# Editing a minibinder against gamma-glutamylcyclotransferase

The surface of gamma-glutamylcyclotransferase covered by this binder spans a loop near the N-terminus, several strands with exposed hydrophobic side chains, and a helix near the C-terminus. The 91-residue minibinder meets it mainly with a four-stranded sheet. All structures and binding effects described here come from prediction, not from laboratory measurement.

Target sequence: MEDSGCEDLRSREAESFLYFAYGSNLLTERIHLRNPSAAFFCVARLQDFKLDFGNFKGKTSETWHGGIATIFQSPGDEVWGVVWKMNKSNLSSLDKQEGVKSGTYVPIEVNVYTQEGKKITCRSYQMKNYESAPPSPQYKKMEKRAHCLSKSGKPLPQTQEKHVG

Starting binder: EEELRELIRRLASGEISVEEFVRKAKELLGGNVRVEIYPSSKDTLFIVIALKPEDPDDPYDEIGILLRVDKKDDGSFSLSYQLFAYPLFSQ

Modelled complex:
Amino acid sequence: MEDSGCEDLRSREAESFLYFAYGSNLLTERIHLRNPSAAFFCVARLQDFKLDFGNFKGKTSETWHGGIATIFQSPGDEVWGVVWKMNKSNLSSLDKQEGVKSGTYVPIEVNVYTQEGKKITCRSYQMKNYESAPPSPQYKKMEKRAHCLSKSGKPLPQTQEKHVG
Amino acid sequence: EEELRELIRRLASGEISVEEFVRKAKELLGGNVRVEIYPSSKDTLFIVIALKPEDPDDPYDEIGILLRVDKKDDGSFSLSYQLFAYPLFSQ
């Protein structure tokens, strides 16, 4: 009895969409500032894309201190991000937040994969009209720290390389 | 830095809670960071660390890192990472 279960799958599907974020909206705290109803769905990977940084060619404002994130197709590469479940009523607000009207980012539809391999179709955003630029000096500091973290301090390449499959 | 890597190890092994990790990581990194953890599987979790702009009047982005932590069969763990930067006021 659907009334006893109180589930209307068409209503829920019609009320929401999935958004794949690869920048500051990776953080719950950040996405909730302007999208308080966003719900964490999963972490996922976008295959055959690569992260890049750049300056939007359509803007002349120079208050930026470095290139901002985008993605581009790059066979063999991948981009990790967070999938958010969003209310459809928030779609125009999200587009505004991403600068769709100005053309800074354009909406795209992507297929991302969970760690288990499940395919999820998501809205995402791509800055296409850009000139590649290094990210901010703070990014370089973070990159150096991240590199140090990824080193185990002791290379064990023979052990890891021997497990080719 | 070695202290953060040890905190990550303790989190991945279950020796400390997510709440304890977040508190200690913020203390270690100077408090001007946001830290969040997303579980993915039994052997994989993701940590997001974002550095707030030092100048609060800077309209530009948080700089951050998405860390993927994998527990390996030999009891060690590996880290891989993806960096990000995104404008705070992109609209």
């Amino acid at each position: 009895m659907e009334d006893s279960g109180c589930e209307d799958l068409r209503s829920r599907e019609a009320e929401s969409f999935l958004y794949f974020a690869y920048g500051s909206n990776l953080l719950t705290e950040r996405i909730h500032l302007r999208n308080p109803s966003a719900a964490f769905f999963c972490v996922a990977r976008l295959q055959d894309f690569k992260l890049d940084f750049g300056n939007f060619k359509g803007k002349t404002s120079e208050t930026w201190h470095g290139g901002i994130a985008t993605i581009f197709q790059s066979p063999g590469d991948e981009v990790w991000g967070v999938v958010w479940k969003m209310n459809k009523s928030n779609l125009s607000s999200l587009d505004k937040q991403e600068g769709v009207k100005s053309g800074t980012y354009v909406p795209i539809e992507v297929n991302v994969y969970t760690q288990e391999g499940k395919k999820i179709t998501c809205r995402s955003y791509q800055m296409k009209n850009y000139e590649s630029a290094p990210p901010s000096p703070q990014y370089k500091k973070m990159e150096k720290r991240a590199h140090c973290l990824s080193k185990s301090g002791k290379p064990l390449p023979q052990t890891q390389e021997k497990h080719v499959g | 830095e070695e202290e953060l890597r040890e905190l990550i190890r303790r989190l991945a092994s279950g020796e400390i809670s997510v709440e304890e990790f977040v508190r200690k990581a913020k203390e270690l990194l100077g408090g001007n960071v946001r830290v969040e953890i997303y579980p993915s599987s039994k052997d994989t979790l993701f940590i997001v660390i974002a550095l707030k702009p030092e100048d609060p009047d800077d309209p530009y982005d948080e700089i951050g890192i998405l860390l993927r932590v994998d527990k390996k069969d030999d009891g060690s763990f590996s880290l891989s990472y993806q960096l990000f930067a995104y404008p705070l006021f992109s609209q």

Each variant is built on the best design so far and compared with it.

## V48F/E62Q

This pair is predicted to weaken binding. Binder Phe48 touches target Leu26 as well as Leu27, but Gln62 gives up the salt bridge to target Arg30. Binder Tyr38 also loses its hydrogen bond to the target's Leu26 backbone, perhaps because the larger ring crowds that area.

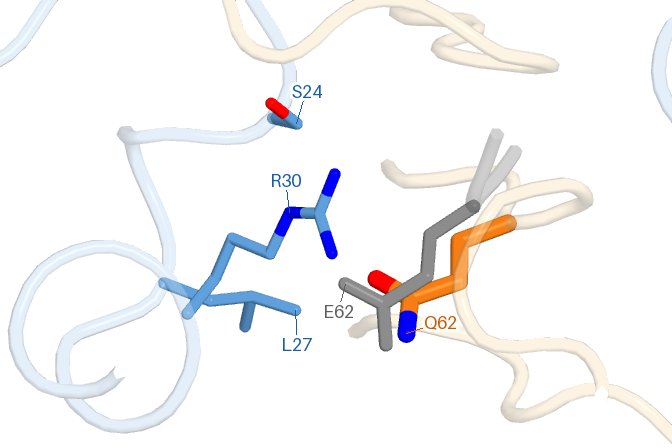
E62Q near target Ser24, Leu27 and Arg30, with the old side chain gray, the new one orange and the target blue. Here and below, any dashes link polar atoms that lie close in one sampled model; the text goes by what most predictions agree on, which may be fewer bonds.

## E36D/E62Q

Computed binding goes up, and both edits are carried forward. In the binder's first strand, Glu36 sits close to the like-charged target Glu29. The shorter Asp36 keeps a hydrogen bond to the target's Thr28 backbone while withdrawing from that charge, which plausibly relieves repulsion. The Arg30 salt bridge is again lost, so it appears dispensable.

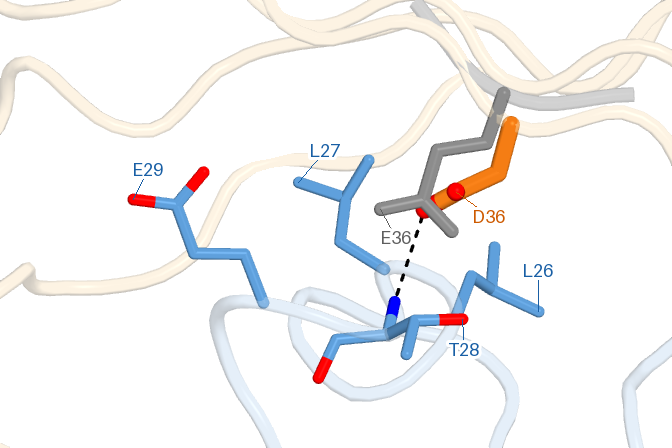
E36D beside target Leu27, Thr28 and Glu29.

## Y38I/V48W

These edits are predicted to be very harmful. Binder Tyr38 normally hydrogen-bonds to target Leu26 and Thr28 and rests against Phe40, Val43, Val82 and Trp84. Isoleucine lacks both its ring and its hydroxyl, while tryptophan adds bulk where binder Val48 meets target Leu26 and Leu27. The model cannot place this variant reliably, so its contacts are unknown.

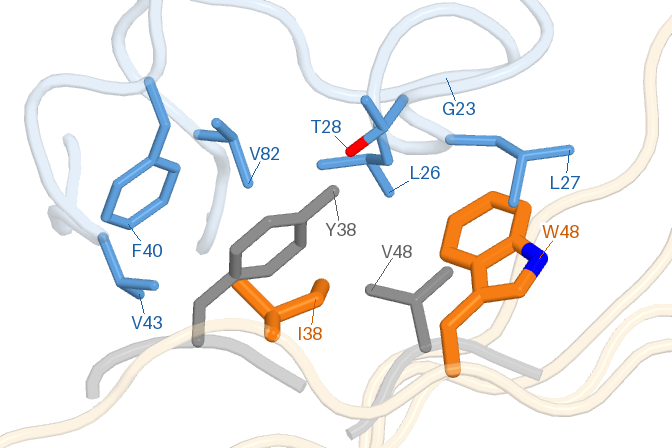
Y38I/V48W among target Leu26, Leu27, Thr28, Phe40 and Val43.

## L51I/I65V

Computed binding is essentially unchanged, and the edits are not kept. Binder Ile51 loses steady contact with target Met142, and the smaller Val65 retains Met142 but no longer reaches Ala146. This part of the target helix seems to tolerate a little less coverage.

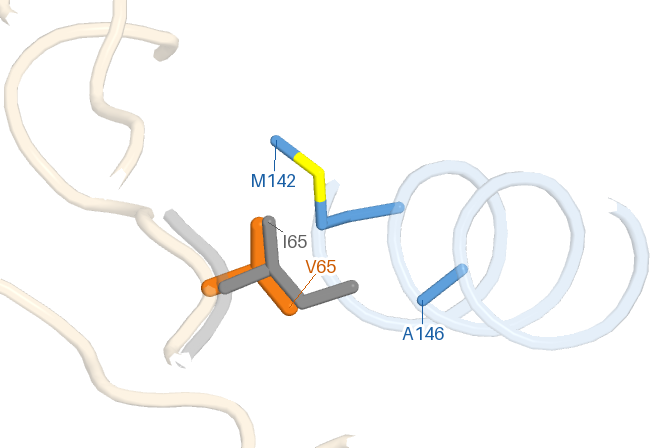
I65V facing target Met142 and Ala146.

## Y38F/T44S

The variant is predicted to destabilize the complex. Binder Phe38 keeps the tyrosine's hydrophobic contacts but, without a hydroxyl, loses the hydrogen bonds to target Leu26 and Thr28. In the second strand, Ser44 lacks the threonine's hydrogen bond to target Gln115. Either polar loss could be responsible.

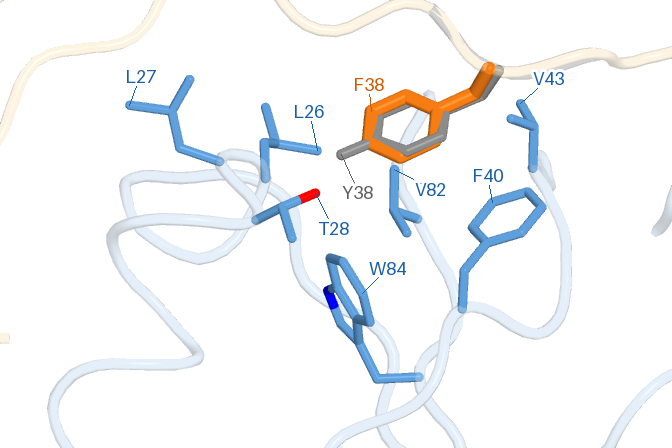
Y38F among target Leu26, Thr28, Phe40 and Val82.

## D36F/R68F

Computed binding falls sharply. Binder Phe36 lies against target Leu27 and Glu29 but cannot hydrogen-bond to the Thr28 backbone. Position 68 switches from target Leu156 to Trp80, while binder Phe46 loses Trp80 and Ser40 loses its bond to target Gln115. The new rings apparently do not repay what they displace.

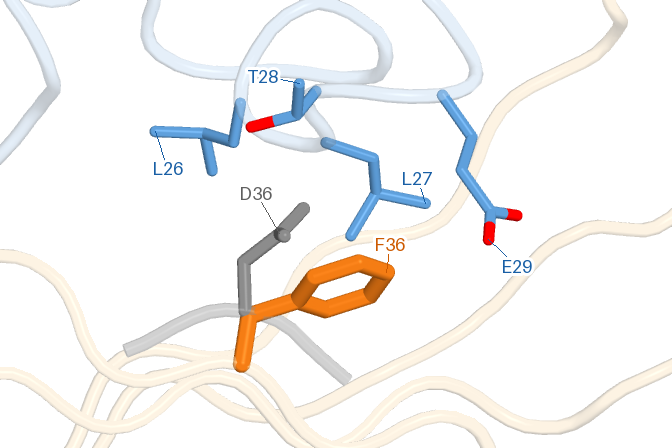
D36F beside target Leu27, Thr28 and Glu29.

## Y38R/G64E

Binding is predicted to weaken greatly. Binder Arg38 still hydrogen-bonds to the side chain of target Thr28, but loses the backbone bonds and the contacts with target Val82 and Trp84. A flexible, charged chain probably suits this hydrophobic patch poorly. Glu64 reaches target Ser24 and adds another charge to the interface.

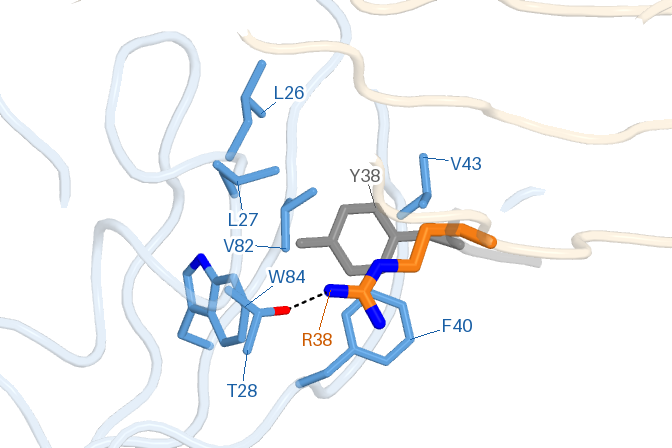
Y38R among target Thr28, Phe40, Val43 and Val82.

## Q82V/F84Y

These fourth-strand edits are predicted to be harmful. Unlike the glutamine, binder Val82 neither touches target Leu51 nor hydrogen-bonds to the Trp80 backbone, lying instead against Leu156 and Gln158. Binder Tyr84 keeps target Leu26 but loses Gly23 and Ser24. Reduced coverage at either spot could explain the decline.

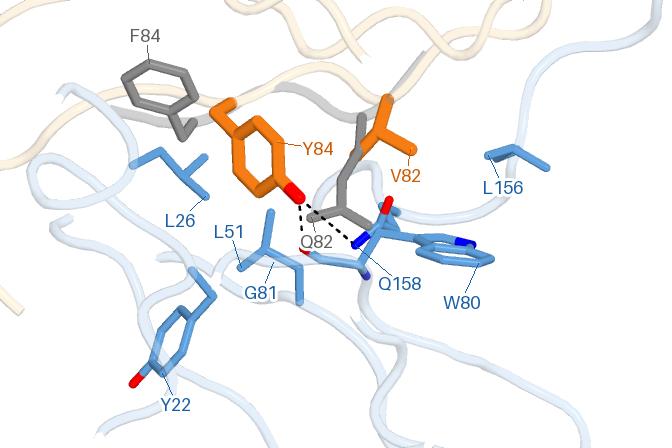
Q82V/F84Y near target Leu26, Leu51, Trp80 and Leu156.

## Q82D/Q91K

Computed binding goes down. Binder Asp82 retains only target Leu51, losing Trp80 and Leu156, and brings a charge into largely nonpolar surroundings. Lys91, at the binder's C-terminus, merely grazes target Arg34, Lys96 and Gln97, and seems to offer little in return.

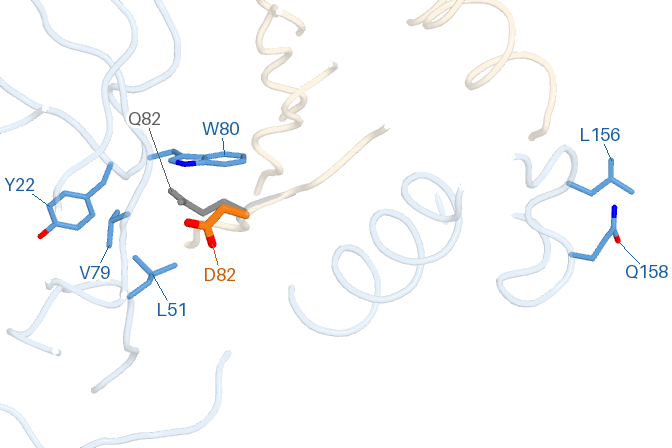
Q82D near target Leu51, Trp80 and Leu156.

## R34H/D36T

The pair is predicted to destabilize the complex severely. Binder His34 replaces the arginine's salt bridge to target Glu29 with a hydrogen bond, and Thr36 loses the bond to the target's Thr28 backbone. Both changes plausibly loosen the first strand's hold on this stretch.

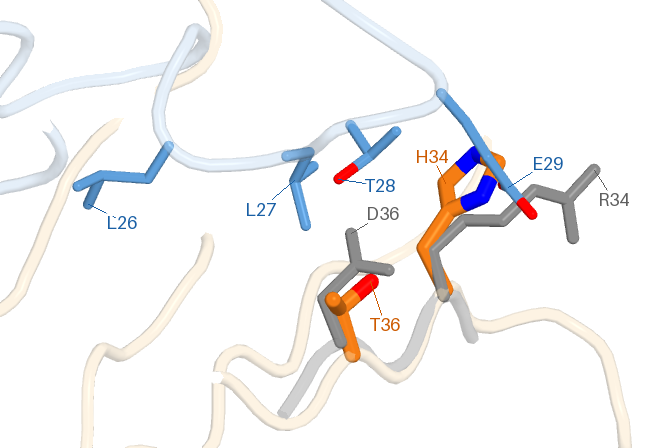
R34H/D36T along target Leu27, Thr28 and Glu29.

## E1W/D36L

This variant is predicted to weaken binding. Binder Trp1 trades a salt bridge with target Arg145 for contact with Met142, Cys148 and Leu149. Leu36 is close to aspartate in shape but cannot hydrogen-bond to target Thr28, a loss shared by the phenylalanine and threonine variants.

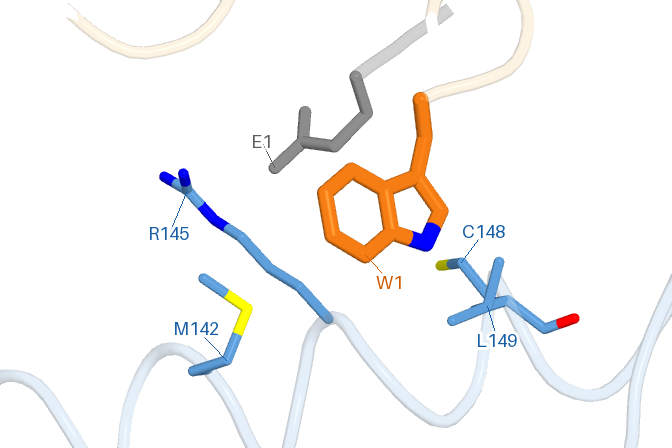
E1W near target Met142, Arg145, Cys148 and Leu149.

## Q82Y/F84W

The edits are predicted to be harmless but bring no gain, so they are dropped. Binder Trp84 covers target Gly23, Ser24 and Leu26 as phenylalanine does. Tyr82 loses the hydrogen bond to target Trp80 yet touches both Leu51 and Leu156, which valine and aspartate do not. Spanning those leucines may matter more than the bond.

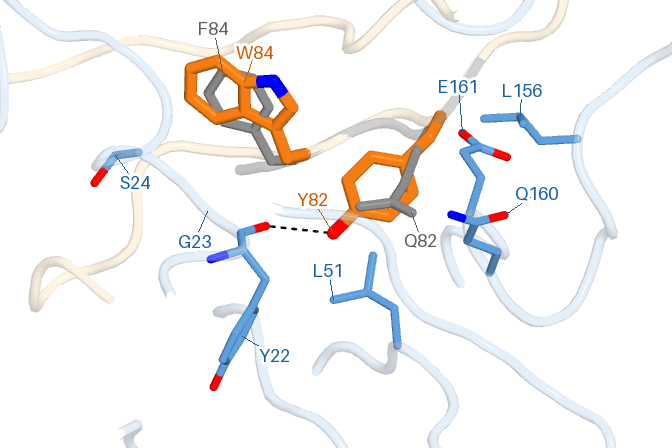
Q82Y/F84W near target Gly23, Ser24, Leu51 and Leu156.

## S40E/S90D

These two added charges are predicted to be harmful. Binder Glu40 exchanges the serine's hydrogen bond to target Gln115 for one to the Val43 backbone, placing a carboxylate by a hydrophobic patch. Position 90 has only glancing contacts before and after, so it offers no clear explanation.

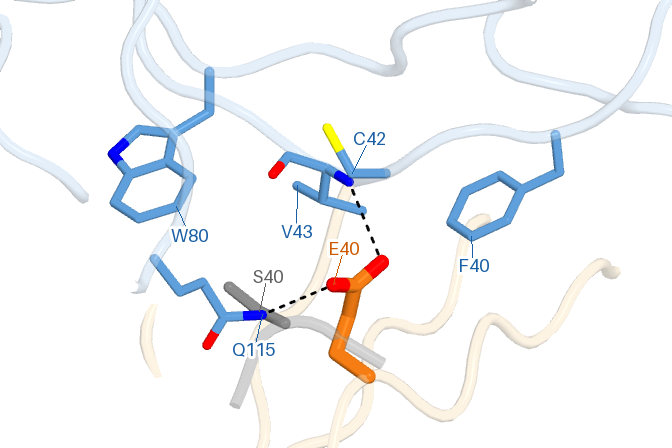
S40E near target Val43 and Gln115.

## Y60W/F84W

Computed binding holds about level, and neither edit is kept. In a binder loop, Trp60 gives up the tyrosine's contacts with target Lys59, Trp64 and His65 and meets Leu33 instead, suggesting that this loop is adaptable. Binder Trp84 again preserves the phenylalanine's contacts.

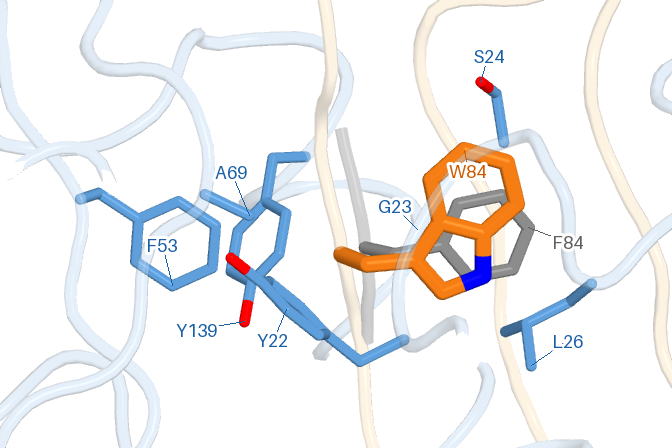
F84W against target Gly23, Ser24 and Leu26.

## S40N/F77Y

The complex is predicted to be destabilized. Binder Asn40 loses the hydrogen bond to target Gln115 and only brushes its surroundings, so serine's small size may suit this spot better. Binder position 77 has no lasting target contact as either residue, though an indirect effect remains possible.

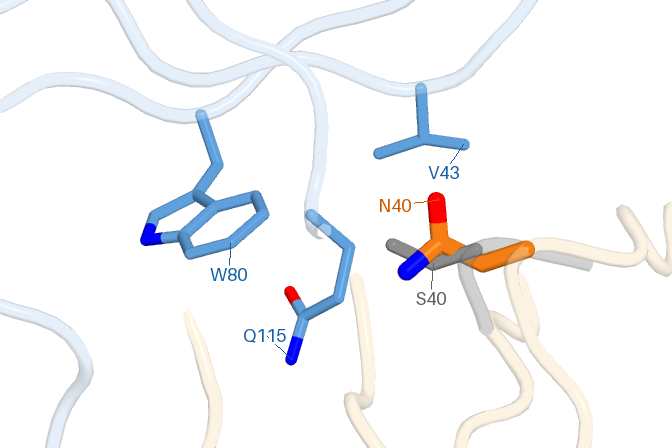
S40N near target Val43, Trp80 and Gln115.

## Y38L/L66F

Computed binding drops steeply. Binder Leu38 keeps target Phe40 and Val43 but loses Val82, Trp84 and all the tyrosine's hydrogen bonds. Phe66 extends from target Trp80 to Leu26 and Gly81, while binder Val48 loses Leu26. The extra hydrophobic contact apparently cannot substitute for the tyrosine.

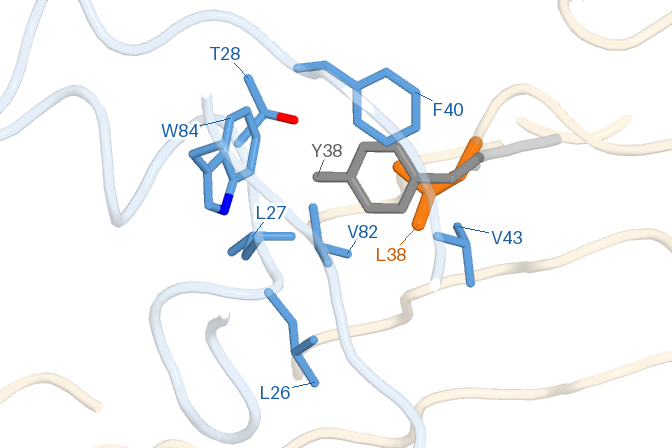
Y38L among target Thr28, Phe40, Val43 and Val82.

## L51F/R68K

The predicted effect on binding is negligible, and the edits are left behind. Binder Phe51 touches target Met142 as leucine does, and Lys68 shifts from target Leu156 to Trp80. Binder Ser40 loses its bond to target Gln115 without evident cost, so that bond alone may not explain the results at position 40.

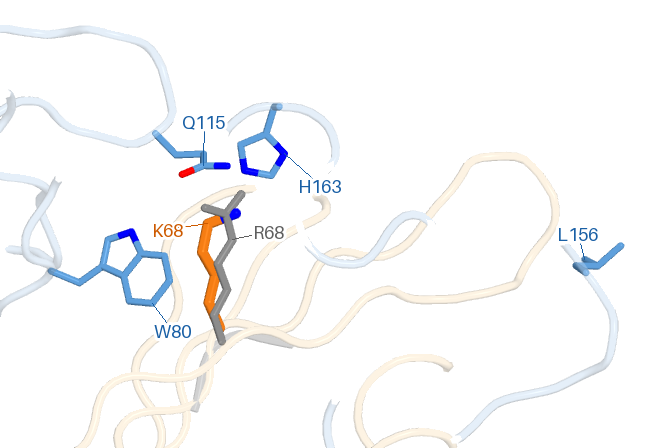
R68K near target Trp80 and Leu156.

## E1D/L83V

This pair is predicted to strengthen binding, and both edits are kept. Binder Asp1 preserves the salt bridge to target Arg145, and Val83 meets target Tyr139, Met142 and Glu143 just as leucine does. The contacts do not explain the gain, although valine's preference for strands could help. A backbone hydrogen bond between binder Ala85 and target Ala69 disappears, so it seems unnecessary.

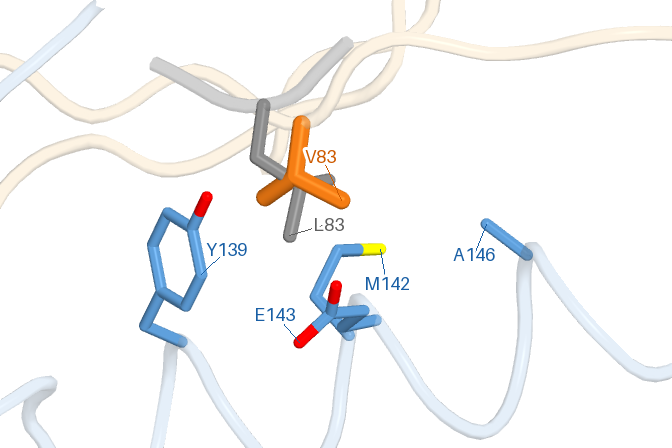
L83V facing target Tyr139, Met142 and Glu143.

## The resulting design

The best design overall carries E1D/E36D/E62Q/L83V. It is predicted to bind much more strongly than the starting binder, and its interface is modelled with confidence.

Final binder: DEELRELIRRLASGEISVEEFVRKAKELLGGNVRVDIYPSSKDTLFIVIALKPEDPDDPYDQIGILLRVDKKDDGSFSLSYQVFAYPLFSQ

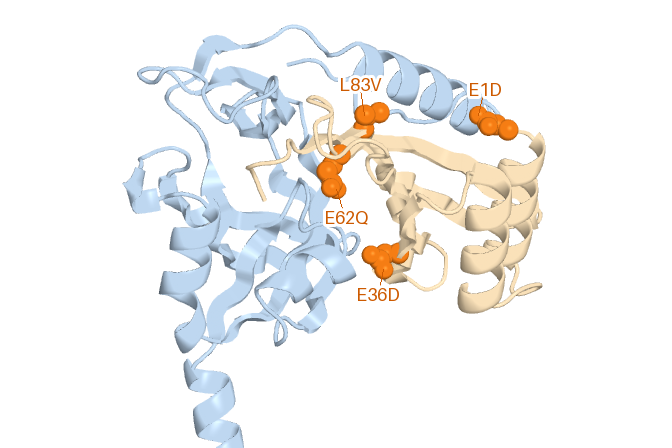
The final complex, with the target pale blue, the binder pale orange and the side chains that differ from the start as orange spheres.

## What the predictions favor on this target

Because the edits come in pairs, preferences at single positions are inferences. The clearest is for tyrosine at binder position 38, with its ring on target Phe40, Val43 and Val82 and its hydroxyl bonded to Leu26 and Thr28. Next to it, the predictions favor aspartate at 36, which reaches the target's Thr28 backbone while staying clear of Glu29. They also favor keeping Arg34, Ser40 and Thr44 along this edge of the binder.

Against the target helix, the favored arrangement is an acidic residue at binder position 1 for Arg145, with hydrophobic side chains at 4, 63, 65, 67, 79, 81 and 83 covering the face from Tyr139 to Leu149. Valine serves well at 83. Elsewhere, binder Phe46 and Leu66 cover target Trp80, and the small Val48 meets Leu26 and Leu27. Binder position 82 accepts glutamine or tyrosine, and 84 accepts phenylalanine or tryptophan. Positions 51 and 60 appear permissive, and 62 needs no charge.

The predictions argue against replacing Tyr38, putting hydrophobic residues or threonine at 36, enlarging 40, 48 or 66, and shortening 82 or introducing a charge at 40, 64 or 82. Added bulk that costs the binder its hydrogen bonds to target Leu26 and Thr28 is consistently a poor trade in these models.